# A helical minibinder for FlgN

The starting design is a 63-residue, two-helix minibinder that lies against the flagellar protein FlgN from Clostridiaceae. All structures shown here, and all gains, losses and ties, are computed rather than measured.

Target sequence: MMQKLNDVMINETQSLKVLLLELENQHKNIVTNDIFGMEACVNKIKAANKNIAHMEVLRRKITENKAMGPIIEAAKNPELEKNFHAIKLLLQAVVLQKDTNELLIRQGLSFTNRMLNVLNPVREAKTYNGYGKVKK

Starting design: MSIKKIFELMEKDLLVSYILLISFFESFGDLEKAEKRKKKFKESLKEYKKQEAQYEAEEARKQ

A model of the two together, with the target as the first chain:
Amino acid sequence: MMQKLNDVMINETQSLKVLLLELENQHKNIVTNDIFGMEACVNKIKAANKNIAHMEVLRRKITENKAMGPIIEAAKNPELEKNFHAIKLLLQAVVLQKDTNELLIRQGLSFTNRMLNVLNPVREAKTYNGYGKVKK
Amino acid sequence: MSIKKIFELMEKDLLVSYILLISFFESFGDLEKAEKRKKKFKESLKEYKKQEAQYEAEEARKQ
Repeated sequence: MMQKLNDVMINETQSLKVLLLELENQHKNIVTNDIFGMEACVNKIKAANKNIAHMEVLRRKITENKAMGPIIEAAKNPELEKNFHAIKLLLQAVVLQKDTNELLIRQGLSFTNRMLNVLNPVREAKTYNGYGKVKK
Repeated sequence: MSIKKIFELMEKDLLVSYILLISFFESFGDLEKAEKRKKKFKESLKEYKKQEAQYEAEEARKQ
């Protein structure tokens, strides 16, 4: 149990680091208007989320869905304790970056909607009735 | 892909991340943070569904 749990927690830690990196890249892409970068990050974050979800299922199966704190305390295993605290620190960083990005994305949607309305004021049926009926 | 679709997909990714973060907070012993995040998740999901519905309506008008 302890070796399998430690292996899963190492993989969870790595997966959270990847997610944090991609969230940081997403933030940079938004603030620099790097549309190709934004599109690429969608797929990278989706993949990171899938990997984390897989590891969460494995960890919860190993721990029988029990709280981690008592398990770590009872194990008296320095490597497990190190990984437990590393994950807790990573979670705080990930939450902060995700919340920051969420706000920026909502602002970008609002701005994009306003720009599309300004740049596309002619949306009437010109192409249908104008082209088909006009003999100019 | 349209810029609006890219932003909508970015929101979808962050909603999935949010579910995973709640799972971690529940397991790692911060139940108070987990409950706070569940409430914020419901708000974020509601906003995402609004944006998805708006995008689908705009796509339907193009056809």

The binder's first helix makes most of the interface. Its Phe7, Met10 and Leu14 gather around target Ile105, while its Phe24 and Phe28 reach a largely nonpolar patch around target Ile87. The second helix adds polar contacts with target Asp99, Glu102 and Arg106. Each variant makes one replacement in the binder, starting from the best design so far.

## Phe7Leu

Binder Phe7, in the first helix, rests against target Met38, Ile105, Gly108 and Leu109. Is the Phe7Leu variant predicted to bind more strongly than the starting design?

Result: No, the two are about equivalent, and Phe7 stays. Leucine reaches the same residues, suggesting that this patch does not require an aromatic ring.

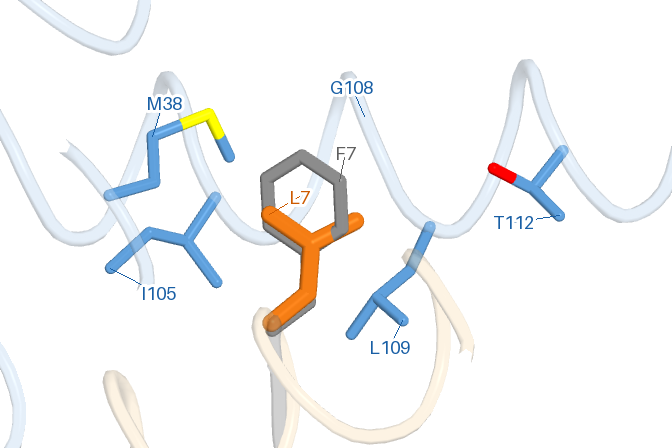
Phe7Leu, with the old side chain in gray, the new one in orange, and target Met38, Ile105, Gly108 and Leu109 in blue. Dashes in these pictures mark polar contacts in a single prediction; only those that persist from model to model count as bonds in the text.

## Arg61Gln

Binder Arg61, near the end of the second helix, has no lasting contact with the target. If we make Arg61Gln, do we lose predicted affinity?

Result: No, it is about the same. Glutamine forms no stable contact either, so the charge probably matters little. Arg61 is retained.

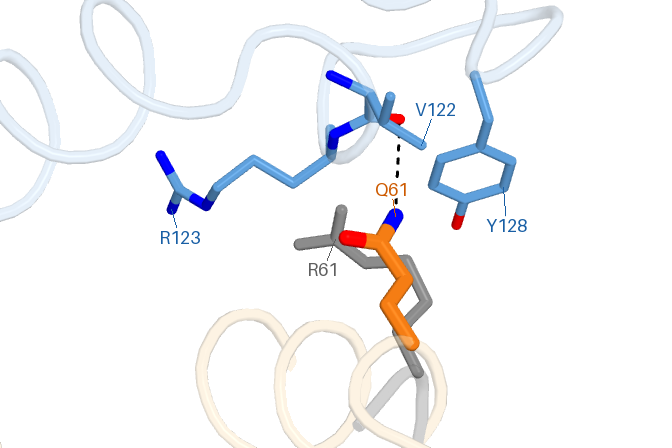
Arg61Gln, with target Val122, Arg123 and Tyr128.

## Ser27Arg

In the first helix, binder Ser27 hydrogen-bonds to target Arg59 and Arg60, and its backbone bonds to that of target Met68. After Ser27Arg, is the binder expected to attach better?

Result: No, about as before, so Ser27 stays. Arginine keeps the backbone bond and trades serine's other bonds for one to the backbone of target Asn65. It also lies against the like-charged target Arg60, so gains and costs may cancel.

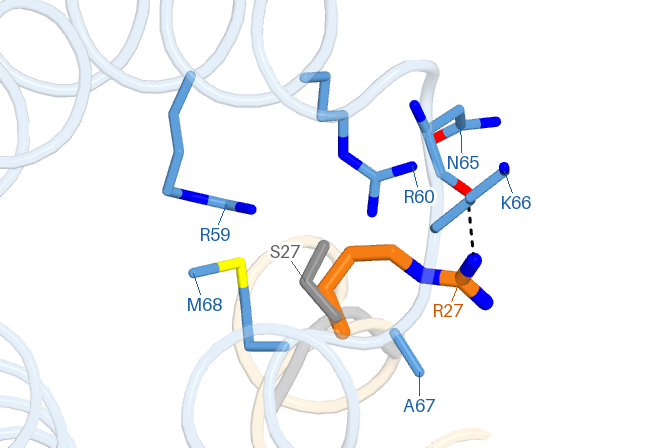
Ser27Arg, with target Arg59, Arg60, Asn65 and Met68.

## Phe25Gln

Binder Phe25, in the first helix, leans on target Val95. In which direction, if any, does Phe25Gln move predicted binding?

Result: There is no clear shift, and Phe25 stays. Glutamine only grazes the valine, which suggests that the ring's contact contributes little.

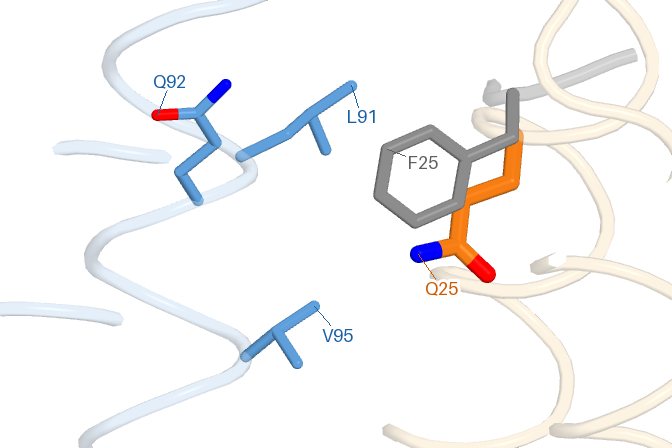
Phe25Gln, with target Leu91, Gln92 and Val95.

## Glu8Leu

Binder Glu8 sits in the first helix without a persistent partner on the target. Which is predicted to bind more tightly, the Glu8Leu variant or the best design so far?

Result: The variant, by a large margin, and Leu8 is carried forward. Leucine settles against target Leu109, which binder Phe7 also touches. It probably extends that hydrophobic patch, covering nonpolar surface that suits a charged glutamate poorly. Elsewhere, binder Glu58 gains a salt bridge with target Arg123, and binder Glu11 comes near the like-charged target Glu102.

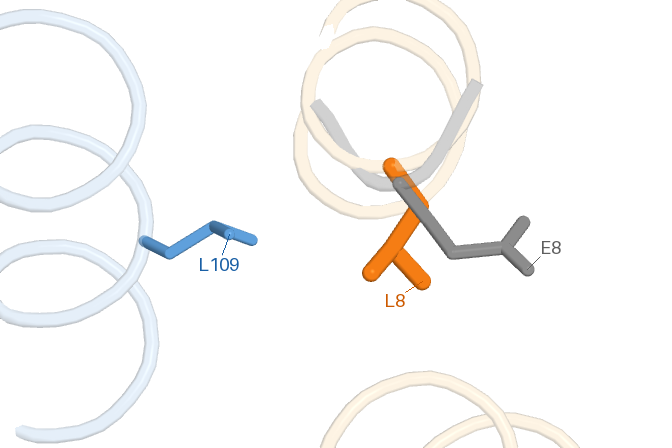
Glu8Leu, with target Leu109.

## Lys46Ala

Binder Lys46, in the second helix, makes no regular contact with FlgN. Is the Lys46Ala variant predicted to be a stronger binder than the best design so far?

Result: No, it is equivalent, and Lys46 stays. Alanine does not engage the target either, which likely explains the tie.

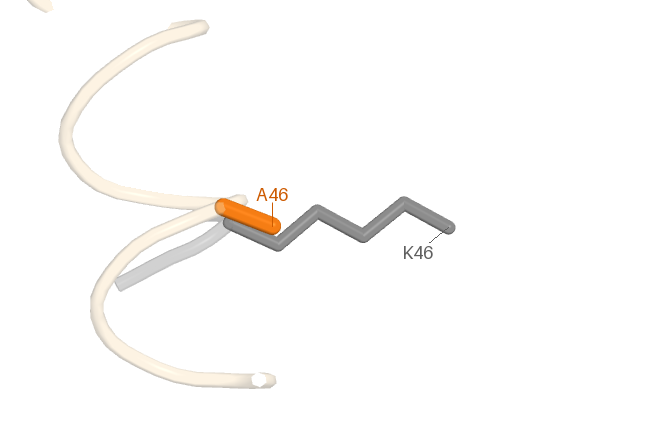
Lys46Ala, with no target residue near enough to be drawn.

## Met1Pro

Binder Met1, in the loop before the first helix, touches target Glu39. Does Met1Pro cost any predicted affinity?

Result: No, it holds level. Proline touches the same glutamate, so this contact seems not to need a long, flexible side chain. Met1 is retained.

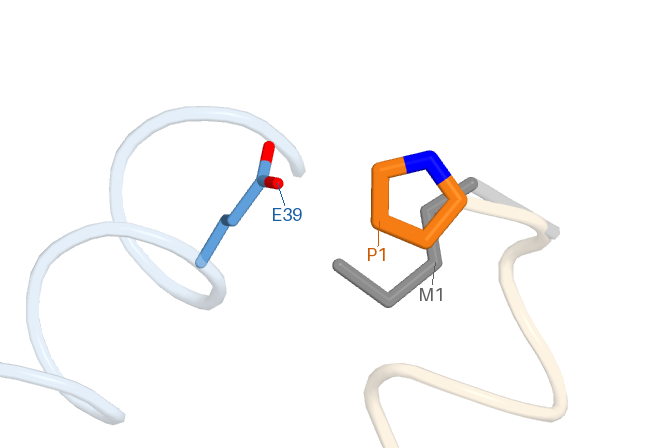
Met1Pro, with target Glu39.

## Gln51Glu

In the best design so far, Gln51 of the binder's second helix hydrogen-bonds to target Asn113. Does the modelled binder attach better after Gln51Glu?

Result: No, much as before, and Gln51 stays. The hydrogen bond survives, plausibly because both side chains can accept one from the asparagine's amide.

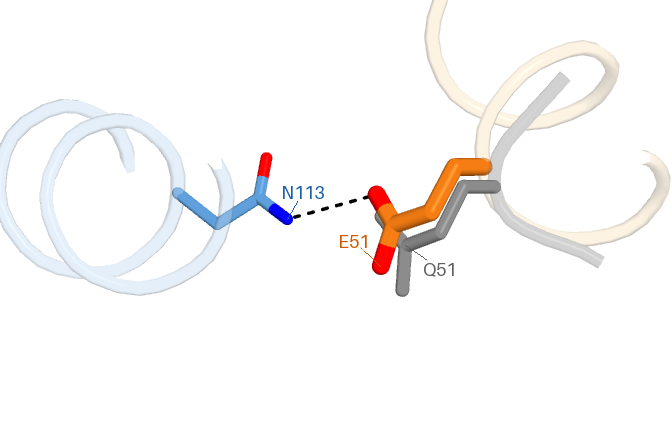
Gln51Glu, with target Asn113.

## Tyr18Trp

Binder Tyr18, midway along the first helix, lies against target Lys98. Which way, if either, does computed binding move with Tyr18Trp?

Result: Neither way, so Tyr18 stays. Tryptophan keeps the lysine contact and hydrogen-bonds to target Glu102, and binder Leu21 now touches that lysine too. Binder Phe7, however, loses touch with target Met38, which may offset these gains.

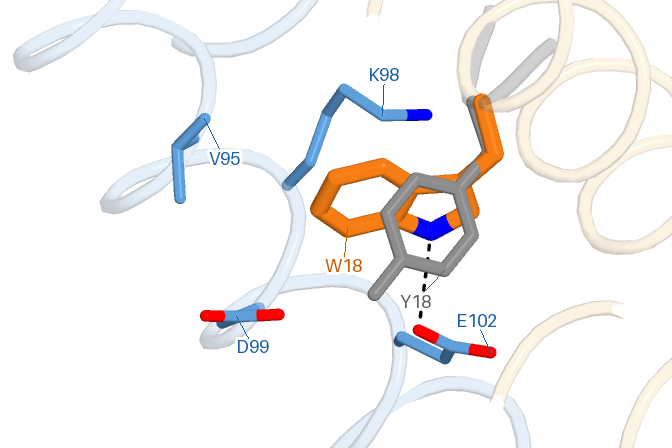
Tyr18Trp, with target Val95, Lys98, Asp99 and Glu102.

## Phe7Leu alongside Leu8

With Leu8 beside it, binder Phe7 still meets target Met38, Ile105, Gly108 and Leu109. Which is expected to bind more tightly, this Phe7Leu variant or the best design so far?

Result: Neither; they look equivalent, and Phe7 stays. This time leucine misses target Met38, but the remaining nonpolar contacts appear sufficient.

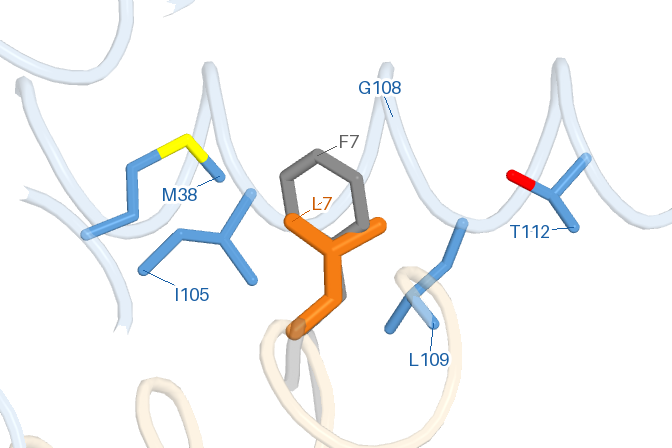
Phe7Leu, with target Met38, Ile105, Gly108 and Leu109.

## Leu9Tyr

Binder Leu9, in the first helix, contacts target Val42. Does Leu9Tyr give a stronger predicted binder?

Result: No, an equivalent one, and Leu9 is kept. Tyrosine meets the same valine and finds no new partner, so its extra bulk and hydroxyl seem to go unused.

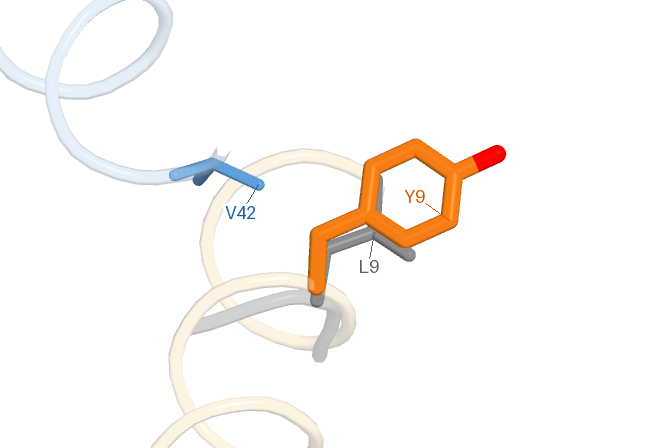
Leu9Tyr, with target Val42.

## Asp13Thr

Binder Asp13, in the first helix, sits against target Val42, Ile45 and Lys46, with a backbone hydrogen bond to target Asn49. If we make Asp13Thr, does predicted affinity fall?

Result: No, it is about level, and Asp13 stays. Threonine keeps these contacts except target Val42, which binder Met10 picks up, while binder Ile6 parts from target Glu39. The negative charge appears dispensable.

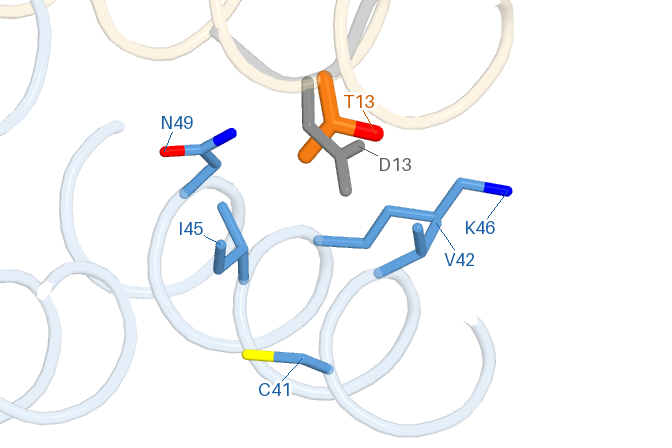
Asp13Thr, with target Val42, Ile45, Lys46 and Asn49.

## Lys33Leu

Binder Lys33, in the second helix, hydrogen-bonds to target Gln92 in the best design so far. Is the binder expected to attach better after Lys33Leu?

Result: No, about as well as before, and Lys33 stays. Leucine gives up the bond and has no lasting target contact. The bond may be worth little because water can satisfy the same polar groups.

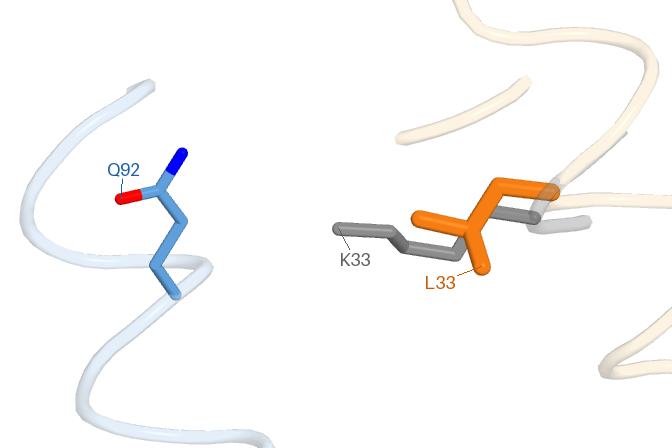
Lys33Leu, with target Gln92.

## Arg37Glu

Binder Arg37, in the second helix, forms a salt bridge with target Asp99. In which direction, if any, does the charge reversal Arg37Glu move predicted binding?

Result: Upward: predicted binding improves, and Glu37 is carried forward with Leu8. Glutamate forms a salt bridge with target Lys98 and rests on target Val95, although it sits near the like-charged Asp99. Binder Glu11 and Tyr18 now touch target Glu102, the tyrosine also hydrogen-bonding to it, while binder Phe28 loses contact with target Met9 and Arg59. The new pairing and closer fit around the lysine probably outweigh the repulsion and lost contacts.

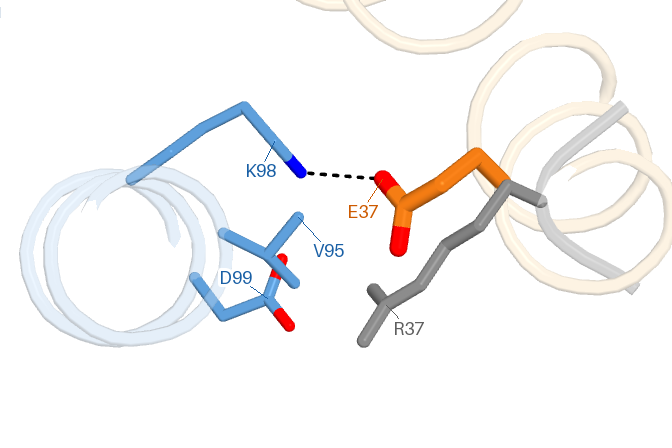
Arg37Glu, with target Val95, Lys98 and Asp99.

## Asp13Leu

Binder Asp13 still touches target Val42, Ile45 and Lys46, with its backbone bonded to target Asn49. Which has the tighter computed binding, the Asp13Leu variant or the best design so far?

Result: Neither, so Asp13 stays. Leucine reproduces the same contacts, and its greater hydrophobicity brings no evident benefit at this partly nonpolar, partly charged spot.

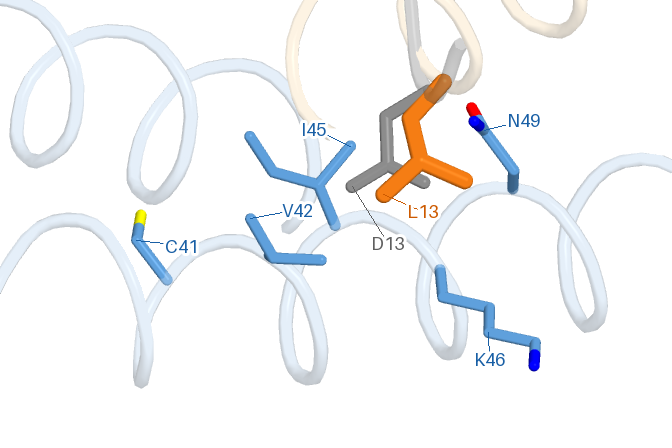
Asp13Leu, with target Val42, Ile45, Lys46 and Asn49.

## Asp13Val

Asp13Val puts a shorter nonpolar side chain where the binder's aspartate meets target Val42, Ile45 and Lys46. Is this variant predicted to bind more strongly?

Result: No, it is equivalent, and Asp13 remains. As with threonine, the contact with target Val42 passes to binder Met10, and binder Ile6 leaves target Glu39. Binder Leu14 also loses target Ile105. Every residue tried here keeps the backbone bond to target Asn49, which may help explain the tolerance.

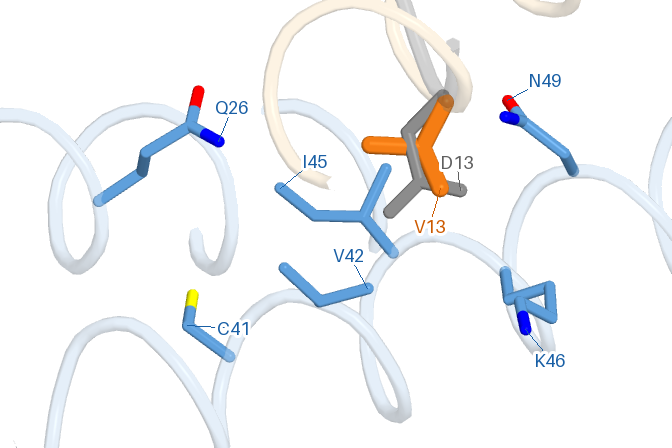
Asp13Val, with target Val42, Ile45, Lys46 and Asn49.

## Leu21Glu

Binder Leu21, in the first helix, now nestles among target Leu91, Val94, Val95 and Lys98. Do we lose predicted affinity with Leu21Glu?

Result: No, it is roughly unchanged, and Leu21 is retained. Glutamate loses target Leu91 and Val94 but still touches the others and forms a salt bridge with the lysine. That attraction may repay the lost hydrophobic contact.

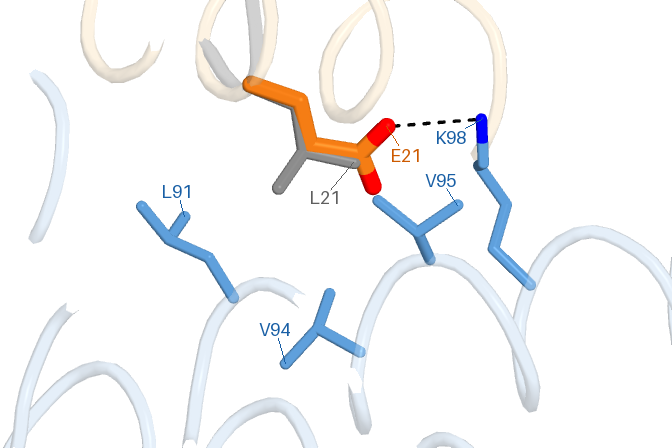
Leu21Glu, with target Leu91, Val94, Val95 and Lys98.

## Glu8Leu/Arg37Glu and what FlgN wants

The best design overall is Glu8Leu/Arg37Glu, predicted to bind far better than the start.

Final sequence: MSIKKIFLLMEKDLLVSYILLISFFESFGDLEKAEKEKKKFKESLKEYKKQEAQYEAEEARKQ

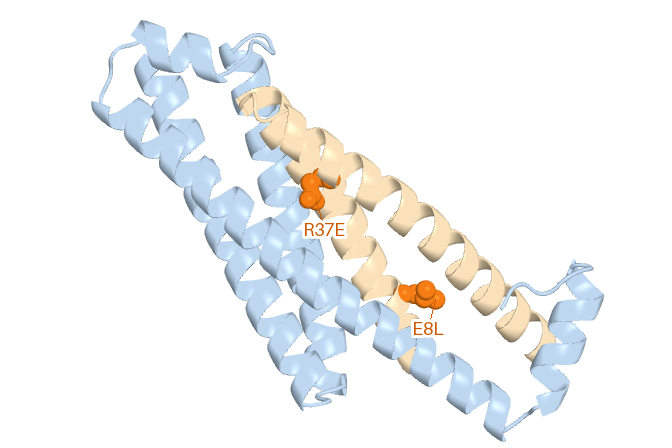
The final complex, with the target in pale blue, the binder in pale orange, and the Glu8Leu/Arg37Glu side chains as orange spheres.

The predictions favor a long hydrophobic face on the binder's first helix, with leucine at position 8 covering target Leu109 and either phenylalanine or leucine at position 7. Binder Met10, Leu14, Leu20, Phe24 and Phe28 supply much of the remaining modelled packing, and Ser17, Ser23 and Ser44 add hydrogen bonds, though none of these was varied.

Around target Lys98, the predictions favor glutamate over arginine at binder position 37. Placement seems to matter, since a salt bridge to the same lysine from position 21 sacrifices packing and only breaks even.

Binder positions 1, 9, 13, 18, 25, 27, 33, 46, 51 and 61 tolerate the replacements tried without predicted gain. The choices to avoid, on these predictions, are glutamate at position 8 and arginine at position 37, along with counting on extra bulk or a new hydrogen bond alone to tighten binding.